Engineer: A histidine on one of the target's helices meets three binder side chains at once. The target is a bacterial C-methyltransferase domain-containing protein, and the binder is a 93-residue minibinder.

Target sequence: MEEREQQGKRVVLWGGGSKAVSFLTRIEGSDSIEQVVDINPHKQGAFMPGTGQMVIAPADLRAAPPDTVIVANPVYEVEIGATLGSLGLSPELLCLDG

Starting binder: SSVYEQFQASSEEAQKKYGPAFREMVEFLGERAEKVLEETEGETLQKRMKELSKVFDEYEKKFPKLKEDPDLKEAVEEMKNVFNFVIDEYLDF

Backbone model:
């Protein structure tokens, strides 16, 4: 995850809640993540607290398709995959461990 | 224990600062969000969030004059922060 994701690959984090905040604050190499996807329209266009990544809508991924999407809560992995497919995207999906 | 209770707890200081009108807004959002989450149990995250977003949009339409008062503009933004925080914690996405 770390080496592959930092060597010119585009990585985004899906979900802008407390799991994302913890990950972006604690995990070495996560500072290369510049955008966080969130389905809540009232968060889109804002920035992650503390670490400052822009919060974007799922559809915004079409303009700059990611190579990898990190899923903060694996409960939602299948749904997120389906949403990415509906956008015509097939990135690698990686889930954070609980 | 509930979404409504989380709204009350997360907004306690703001309710003291902005007074009864803010408390009415918290009650509206908390009750409506809890109802939506109960009615959408088992649905996709996308659908649950879509319905929750409608609750917040209706709140903004119900209290449009609040954005015109400089003191209440800050209260509306704080309500948005409270709403987003509680929803993030409850849905854990």
């Amino acid at each position: 995850m770390e080496e592959r994701e930092q060597q010119g690959k585009r990585v985004v984090l899906w979900g802008g809640g407390s799991k994302a905040v913890s990950f972006l604050t604690r995990i070495e190499g996560s500072d290369s993540i510049e955008q966080v996807v969130d389905i809540n329209p009232h968060k889109q266009g804002a920035f992650m607290p503390g670490t400052g990544q822009m919060v974007i809508a799922p559809a915004d991924l079409r303009a700059a398709p990611p190579d990898t999407v990190i899923v903060a809560n694996p409960v939602y992995e299948v749904e997120i995959g389906a949403t990415l497919g509906s956008l015509g995207l097939s990135p690698e999906l990686l889930c954070l461990d609980g | 224990s509930s979404v409504y209770e989380q709204f009350q707890a997360s907004s306690e200081e703001a309710q003291k600062k902005y007074g009864p009108a803010f408390r009415e807004m918290v009650e509206f959002l908390g009750e409506r969000a809890e109802k939506v989450l109960e009615e959408t149990e088992g649905e996709t995250l996308q659908k649950r969030m879509k319905e929750l977003s409608k609750v917040f949009d209706e709140y903004e339409k119900k209290f449009p004059k609040l954005k015109e008062d400089p003191d209440l503009k800050e209260a509306v933004e704080e309500m948005k922060n409270v709403f987003n925080f509680v929803i993030d914690e409850y849905l854990d996405f």

Analyst: That is target H42, met by binder S53, F56 and K80. The binder faces the site with helices 3 and 5, the loop before helix 3, and its C-terminal tail. Every structure and every effect on binding discussed here is computed rather than measured.

Engineer: What does D88F do? Binder D88, in helix 5, lies against target G17 and forms a salt bridge with K43, though it is also near the like-charged D38.

Analyst: It is a large predicted loss, so the starting design remains the current lead. The mutant has no reliable placement on the target. The salt bridge probably outweighs any repulsion, and a ring may not fit beside the target's glycine loop.

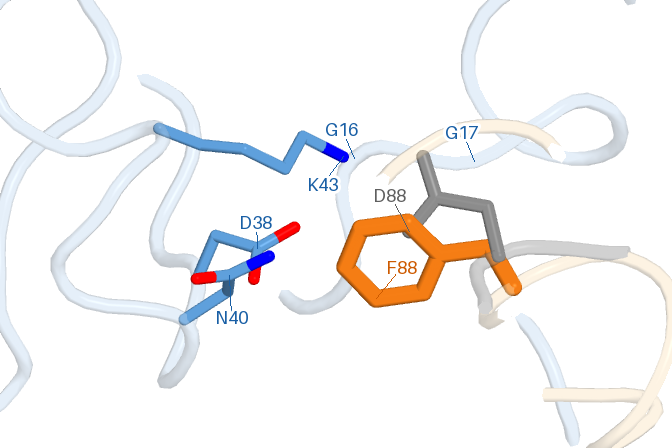
D88F laid onto the earlier pose, with the old side chain gray, the new one orange, and target G16, G17, D38, N40 and K43 blue. In every panel, a dashed line is a polar contact in that particular model; some don't hold up in repeat predictions, and the text doesn't count them.

Engineer: And D92E? In the binder's tail, D92 forms a salt bridge with target K19 and hydrogen bonds to N73, one involving backbone.

Analyst: The change is predicted to be neutral and is not kept. E92 retains only the backbone bond to N73, and binder S53 loses its bond to target H42. That suggests the aspartate's side-chain contacts add little overall.

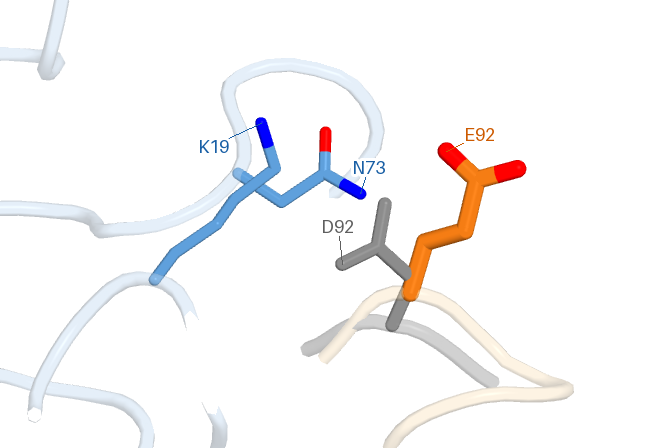
D92E beside target K19 and N73.

Engineer: Binder S53, in helix 3, touches target P41 and hydrogen bonds to H42. How does S53V fare?

Analyst: It comes out ahead in the prediction and becomes the current lead. Valine gives up the hydrogen bond but rests against both P41 and H42. Those two rings seem to suit a small nonpolar side chain better than a hydroxyl.

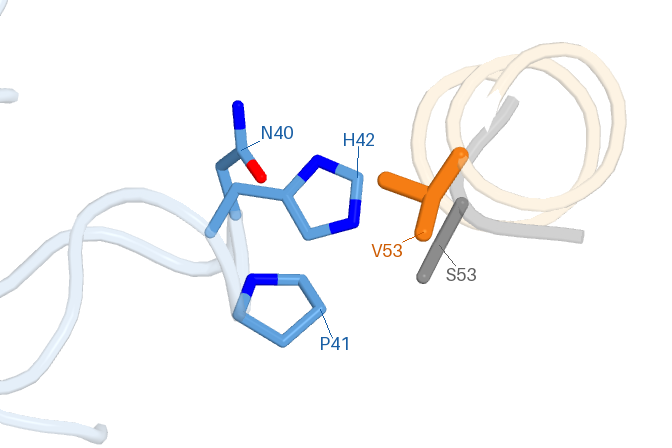
S53V with target N40, P41 and H42.

Engineer: What about N84F, in helix 5, where the binder's asparagine hydrogen bonds to target N40?

Analyst: The modelled interaction is about as strong as before, so N84 stays. The phenylalanine lies against target N40 and H42, while binder F93 loses contact with target D38. The new packing may roughly repay what is lost.

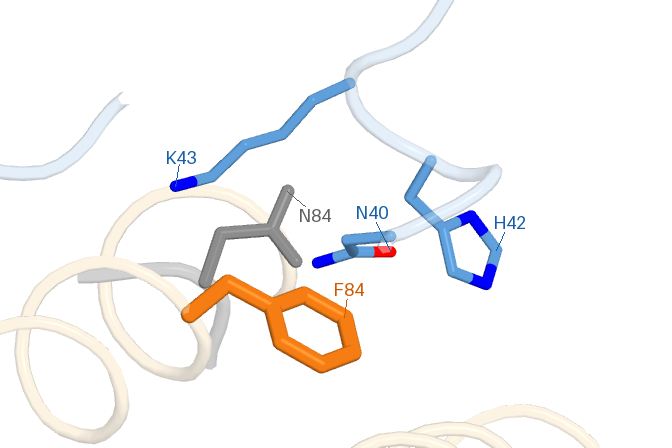
N84F with target N40, H42 and K43.

Engineer: Binder T44, in the loop just before helix 3, touches target E79. What happens with T44V?

Analyst: The mutant is expected to be a much weaker binder, and its position on the target is uncertain. Valine has nearly threonine's shape, which points to the missing hydroxyl. It may cap helix 3, steadying the turn that binds E79.

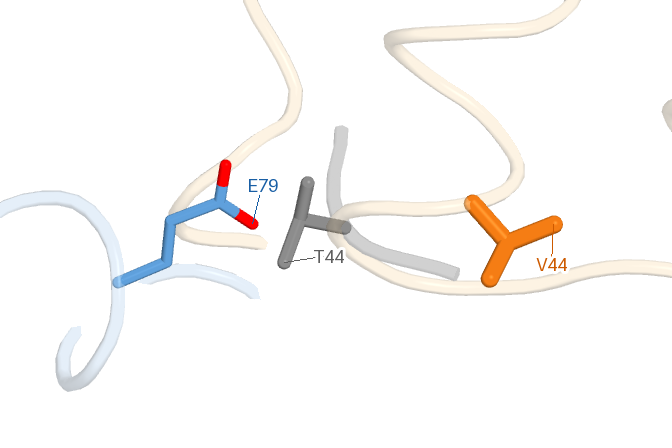
T44V laid onto the earlier pose, next to target E79.

Engineer: And F56S? Binder F56 reaches from helix 3 to lie against target H42.

Analyst: That falls far behind in the prediction. Serine only grazes H42, and the binder shifts position. The large ring probably supplies a packing surface that a short polar group cannot.

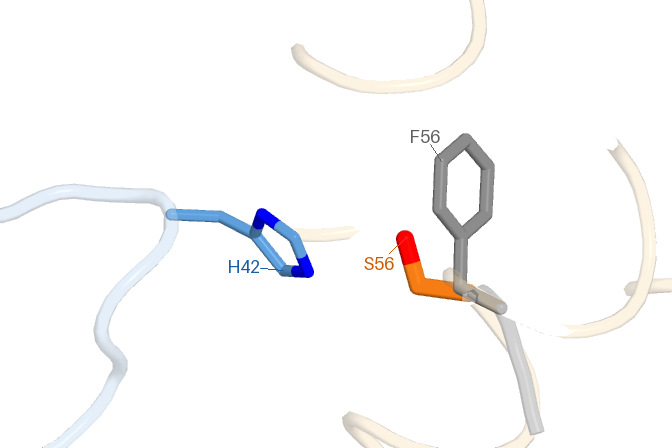
F56S beside target H42.

Engineer: Binder M49, also in helix 3, rests on target I39 and N40. What does M49W give?

Analyst: A large predicted loss. Tryptophan touches the same two residues, and binder D88 is no longer close to target D38, so the contacts alone don't explain it. A rigid, bulky ring may fit poorly where a flexible chain can adapt.

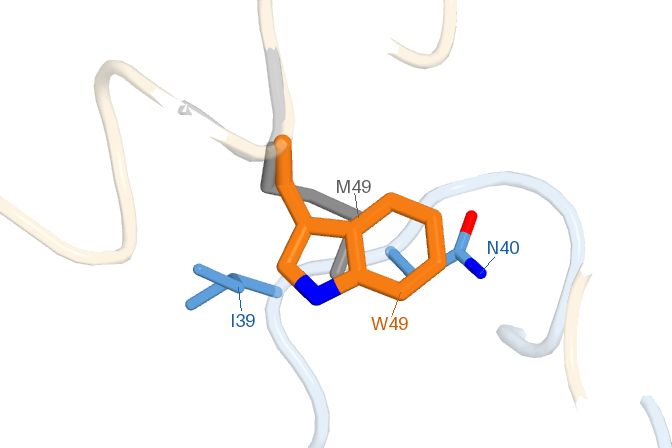
M49W with target I39 and N40.

Engineer: What about V53A, given that the binder's valine contacts target P41 and H42?

Analyst: The modelled interaction gets weaker, and valine stays. Alanine touches P41 and has a backbone hydrogen bond with H42, while binder N84 gains contact with target K43. Of serine, alanine and valine, only valine packs against both rings, which likely explains its advantage.

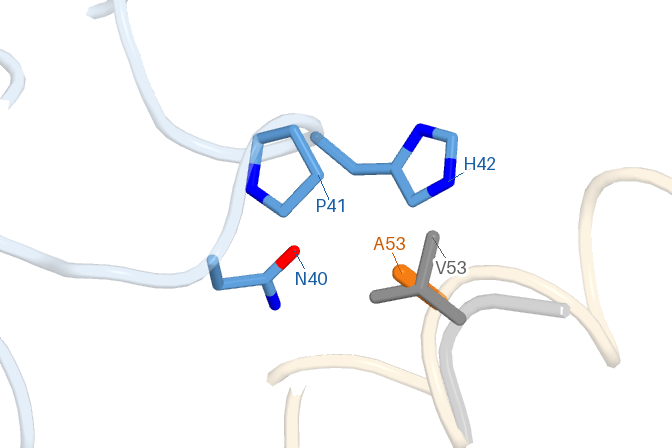
V53A with target N40, P41 and H42.

Engineer: Binder L91, at the end of helix 5, has a backbone hydrogen bond with target Y76. How does L91Q do?

Analyst: It is predicted to be strongly deleterious, with no dependable binding arrangement. A backbone bond doesn't require leucine, so that contact is no explanation. Perhaps the nonpolar side chain helps seat the end of the helix.

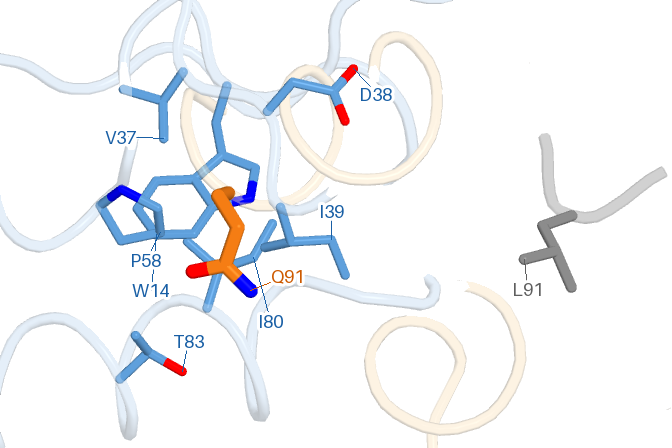
L91Q laid onto the earlier pose, among target residues including W14, I39, P58 and I80.

Engineer: And D92G? In the current lead, binder D92 touches target K19, forms a salt bridge with it, and hydrogen bonds to N73.

Analyst: This is a predicted gain, and it joins S53V in the current lead. G92 has backbone hydrogen bonds with both K19 and N73, and binder F93 gains one with target S18 while leaving D38. Glycine's flexibility probably lets the tail settle where its backbone can bond, which the longer glutamate does not achieve.

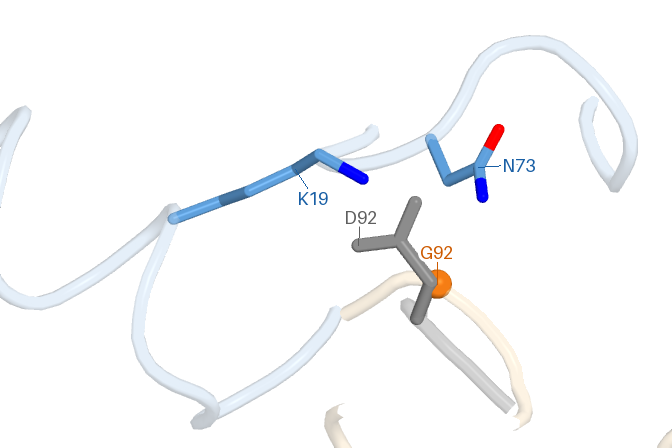
D92G beside target K19 and N73.

Engineer: Binder E39, in helix 2, makes no lasting contact with the target. What does E39K do?

Analyst: It comes out behind in the prediction and is dropped. Lysine makes no lasting contact either, so the interface offers no direct explanation. Reversing the charge might affect the binder's own fold or longer-range electrostatics.

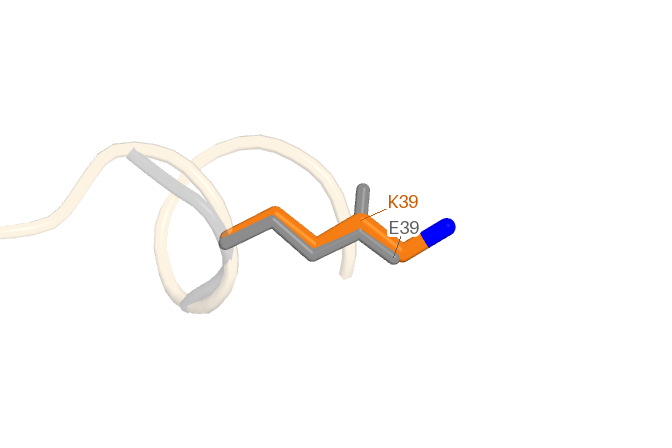
E39K, with no target residue close enough to be drawn.

Engineer: What about E31K, on the same binder helix and also without a regular target partner?

Analyst: It is predicted to be neutral and is not carried forward. K31 doesn't engage the target either. The cost of a charge reversal on this helix apparently depends on its position.

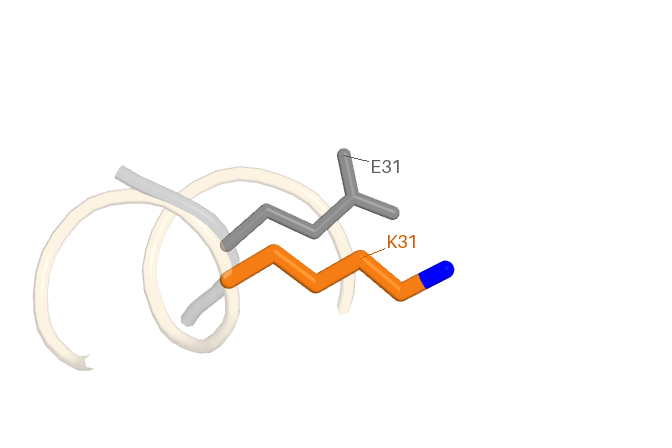
E31K, with no target residue near enough to show.

Engineer: Binder N84 now hydrogen bonds to target N40 and touches K43. How does N84Q fare?

Analyst: The modelled interaction gets much weaker. Glutamine only brushes N40, H42 and K43, and binder G92 loses its backbone bond with target K19. Size alone is an unlikely cause, since phenylalanine is tolerated in an earlier lead. Glutamine seems to lose the hydrogen bond without supplying packing in return.

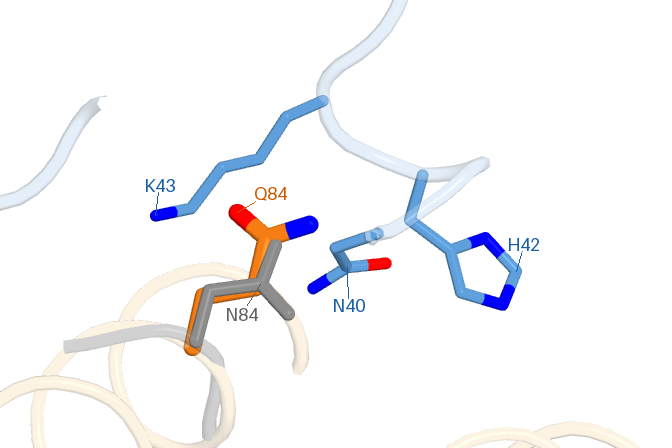
N84Q with target N40, H42 and K43.

Engineer: And E5D? Binder E5 sits in helix 1, with no persistent target contact.

Analyst: The mutant comes out level in the prediction, so the current lead stands. Aspartate also stays off the target, and shortening the side chain while keeping its charge probably disturbs little.

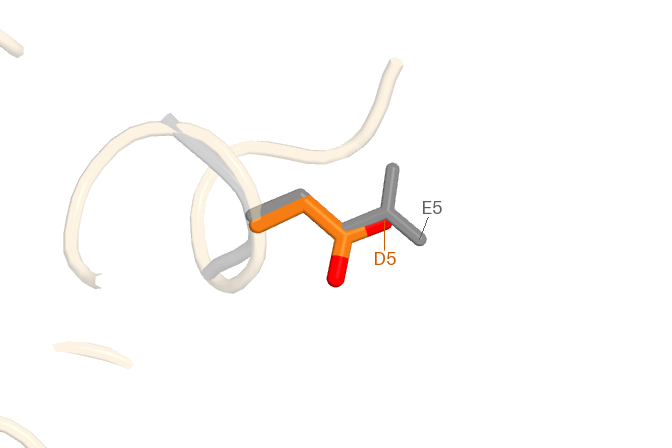
E5D, with no target residue within drawing range.

Engineer: Binder G92 has backbone bonds with target K19 and N73. What does G92H give?

Analyst: A large predicted loss, so glycine stays. Histidine keeps only the N73 bond, and binder F93 trades its bond with target S18 for contact with D38. Any of the side chains tried here seems to hinder the tail shape that glycine allows. The acidic ones may partly compensate through their charge near K19, which histidine cannot do.

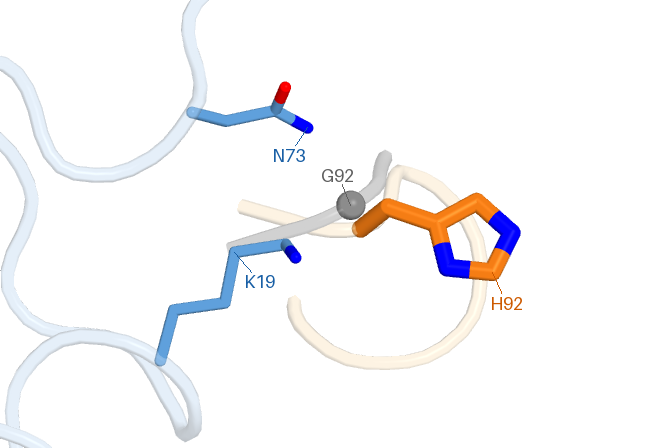
G92H beside target K19 and N73.

Engineer: What about L91H, at the binder leucine that shares a backbone bond with target Y76?

Analyst: It is expected to be a far weaker binder, and it cannot be placed with any certainty. Two different polar replacements now fare badly, which supports a role for leucine's nonpolar character or shape.

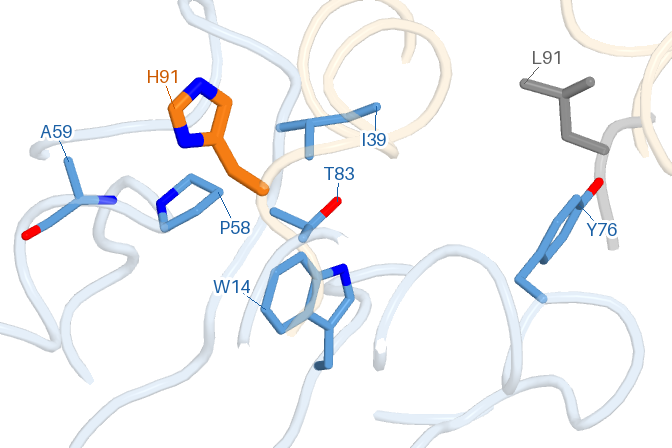
L91H laid onto the earlier pose, among target residues including W14, I39, P58 and Y76.

Engineer: And M49H, where the binder's methionine lies across target I39 and N40?

Analyst: That is predicted to be strongly deleterious, with no well-defined bound position. Both rings tried here do poorly, so the surface at I39 probably prefers a flexible nonpolar chain.

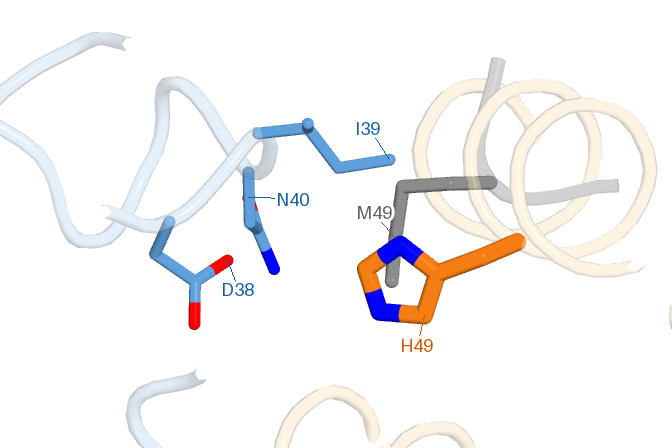
M49H with target D38, I39 and N40.

Engineer: Binder E89, in helix 5, hydrogen bonds to target S18. What happens with E89L?

Analyst: The modelled interaction gets weaker. Leucine finds no stable partner, and binder G92 loses its backbone bond with target K19. The glutamate's hydrogen bond may also help position the nearby tail.

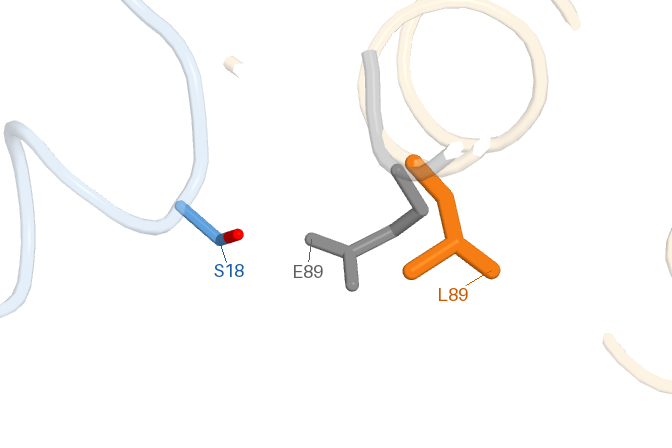
E89L beside target S18.

Engineer: Binder L45 starts helix 3, touching target I39 and Y76, with a backbone bond to E79. How does L45F do?

Analyst: It comes out far behind in the prediction. Phenylalanine keeps those contacts, and binder Q46 now touches I39. However, the tail loses its backbone bonds with target K19 and S18, and binder D88 is no longer near target D38. The larger ring may nudge the binder enough to disturb contacts elsewhere.

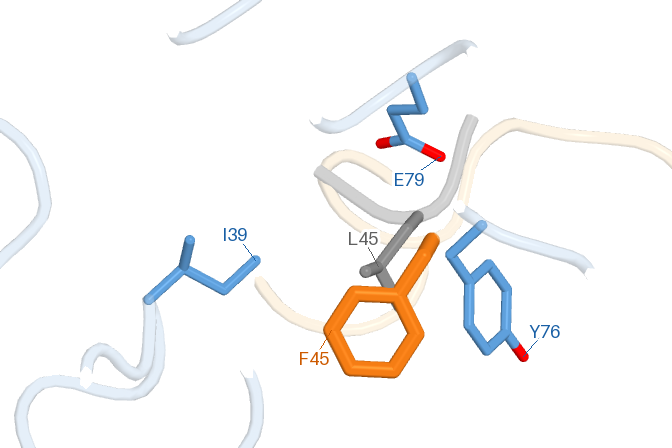
L45F with target I39, Y76 and E79.

Engineer: Which design is best overall?

Analyst: The one carrying S53V and D92G. It is expected to be a much stronger binder than the start, and its interface is predicted with confidence.

Final binder: SSVYEQFQASSEEAQKKYGPAFREMVEFLGERAEKVLEETEGETLQKRMKELVKVFDEYEKKFPKLKEDPDLKEAVEEMKNVFNFVIDEYLGF

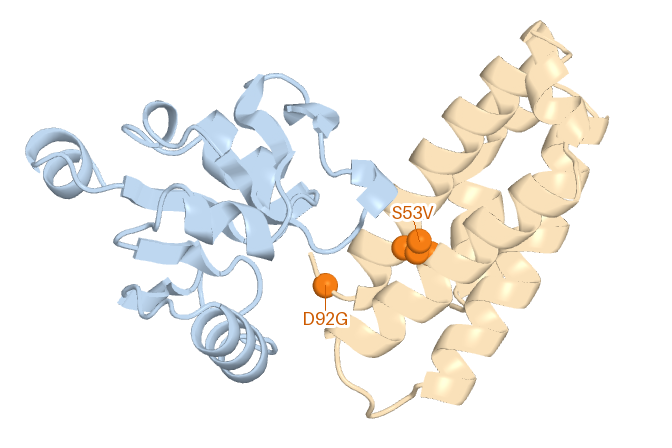
The final complex, with the target pale blue, the binder pale orange, and side chains that differ from the start as orange spheres.

Engineer: So what does this target want from a binder?

Analyst: Along binder helix 3, the predictions favor nonpolar side chains of closely matched size: L45 against target I39 and Y76, M49 across I39 and N40, V53 against P41 and H42, and F56 beside H42. Just before that helix, they favor threonine at 44, near target E79.

Along helix 5, they favor specific polar pairings: binder N84 with target N40, D88 with K43, and E89 with S18, although aromatic packing can substitute at 84. They also favor leucine at 91 and glycine at 92, with the tail making backbone bonds to target S18, K19 and N73.

On the binder, they disfavor rings at 45, 49, 88 and 92, smaller side chains at 53 and 56, and polar replacements at 91. Valine at 44, glutamine at 84 and leucine at 89 are predicted losses too, as is lysine at 39, even without a lasting target contact.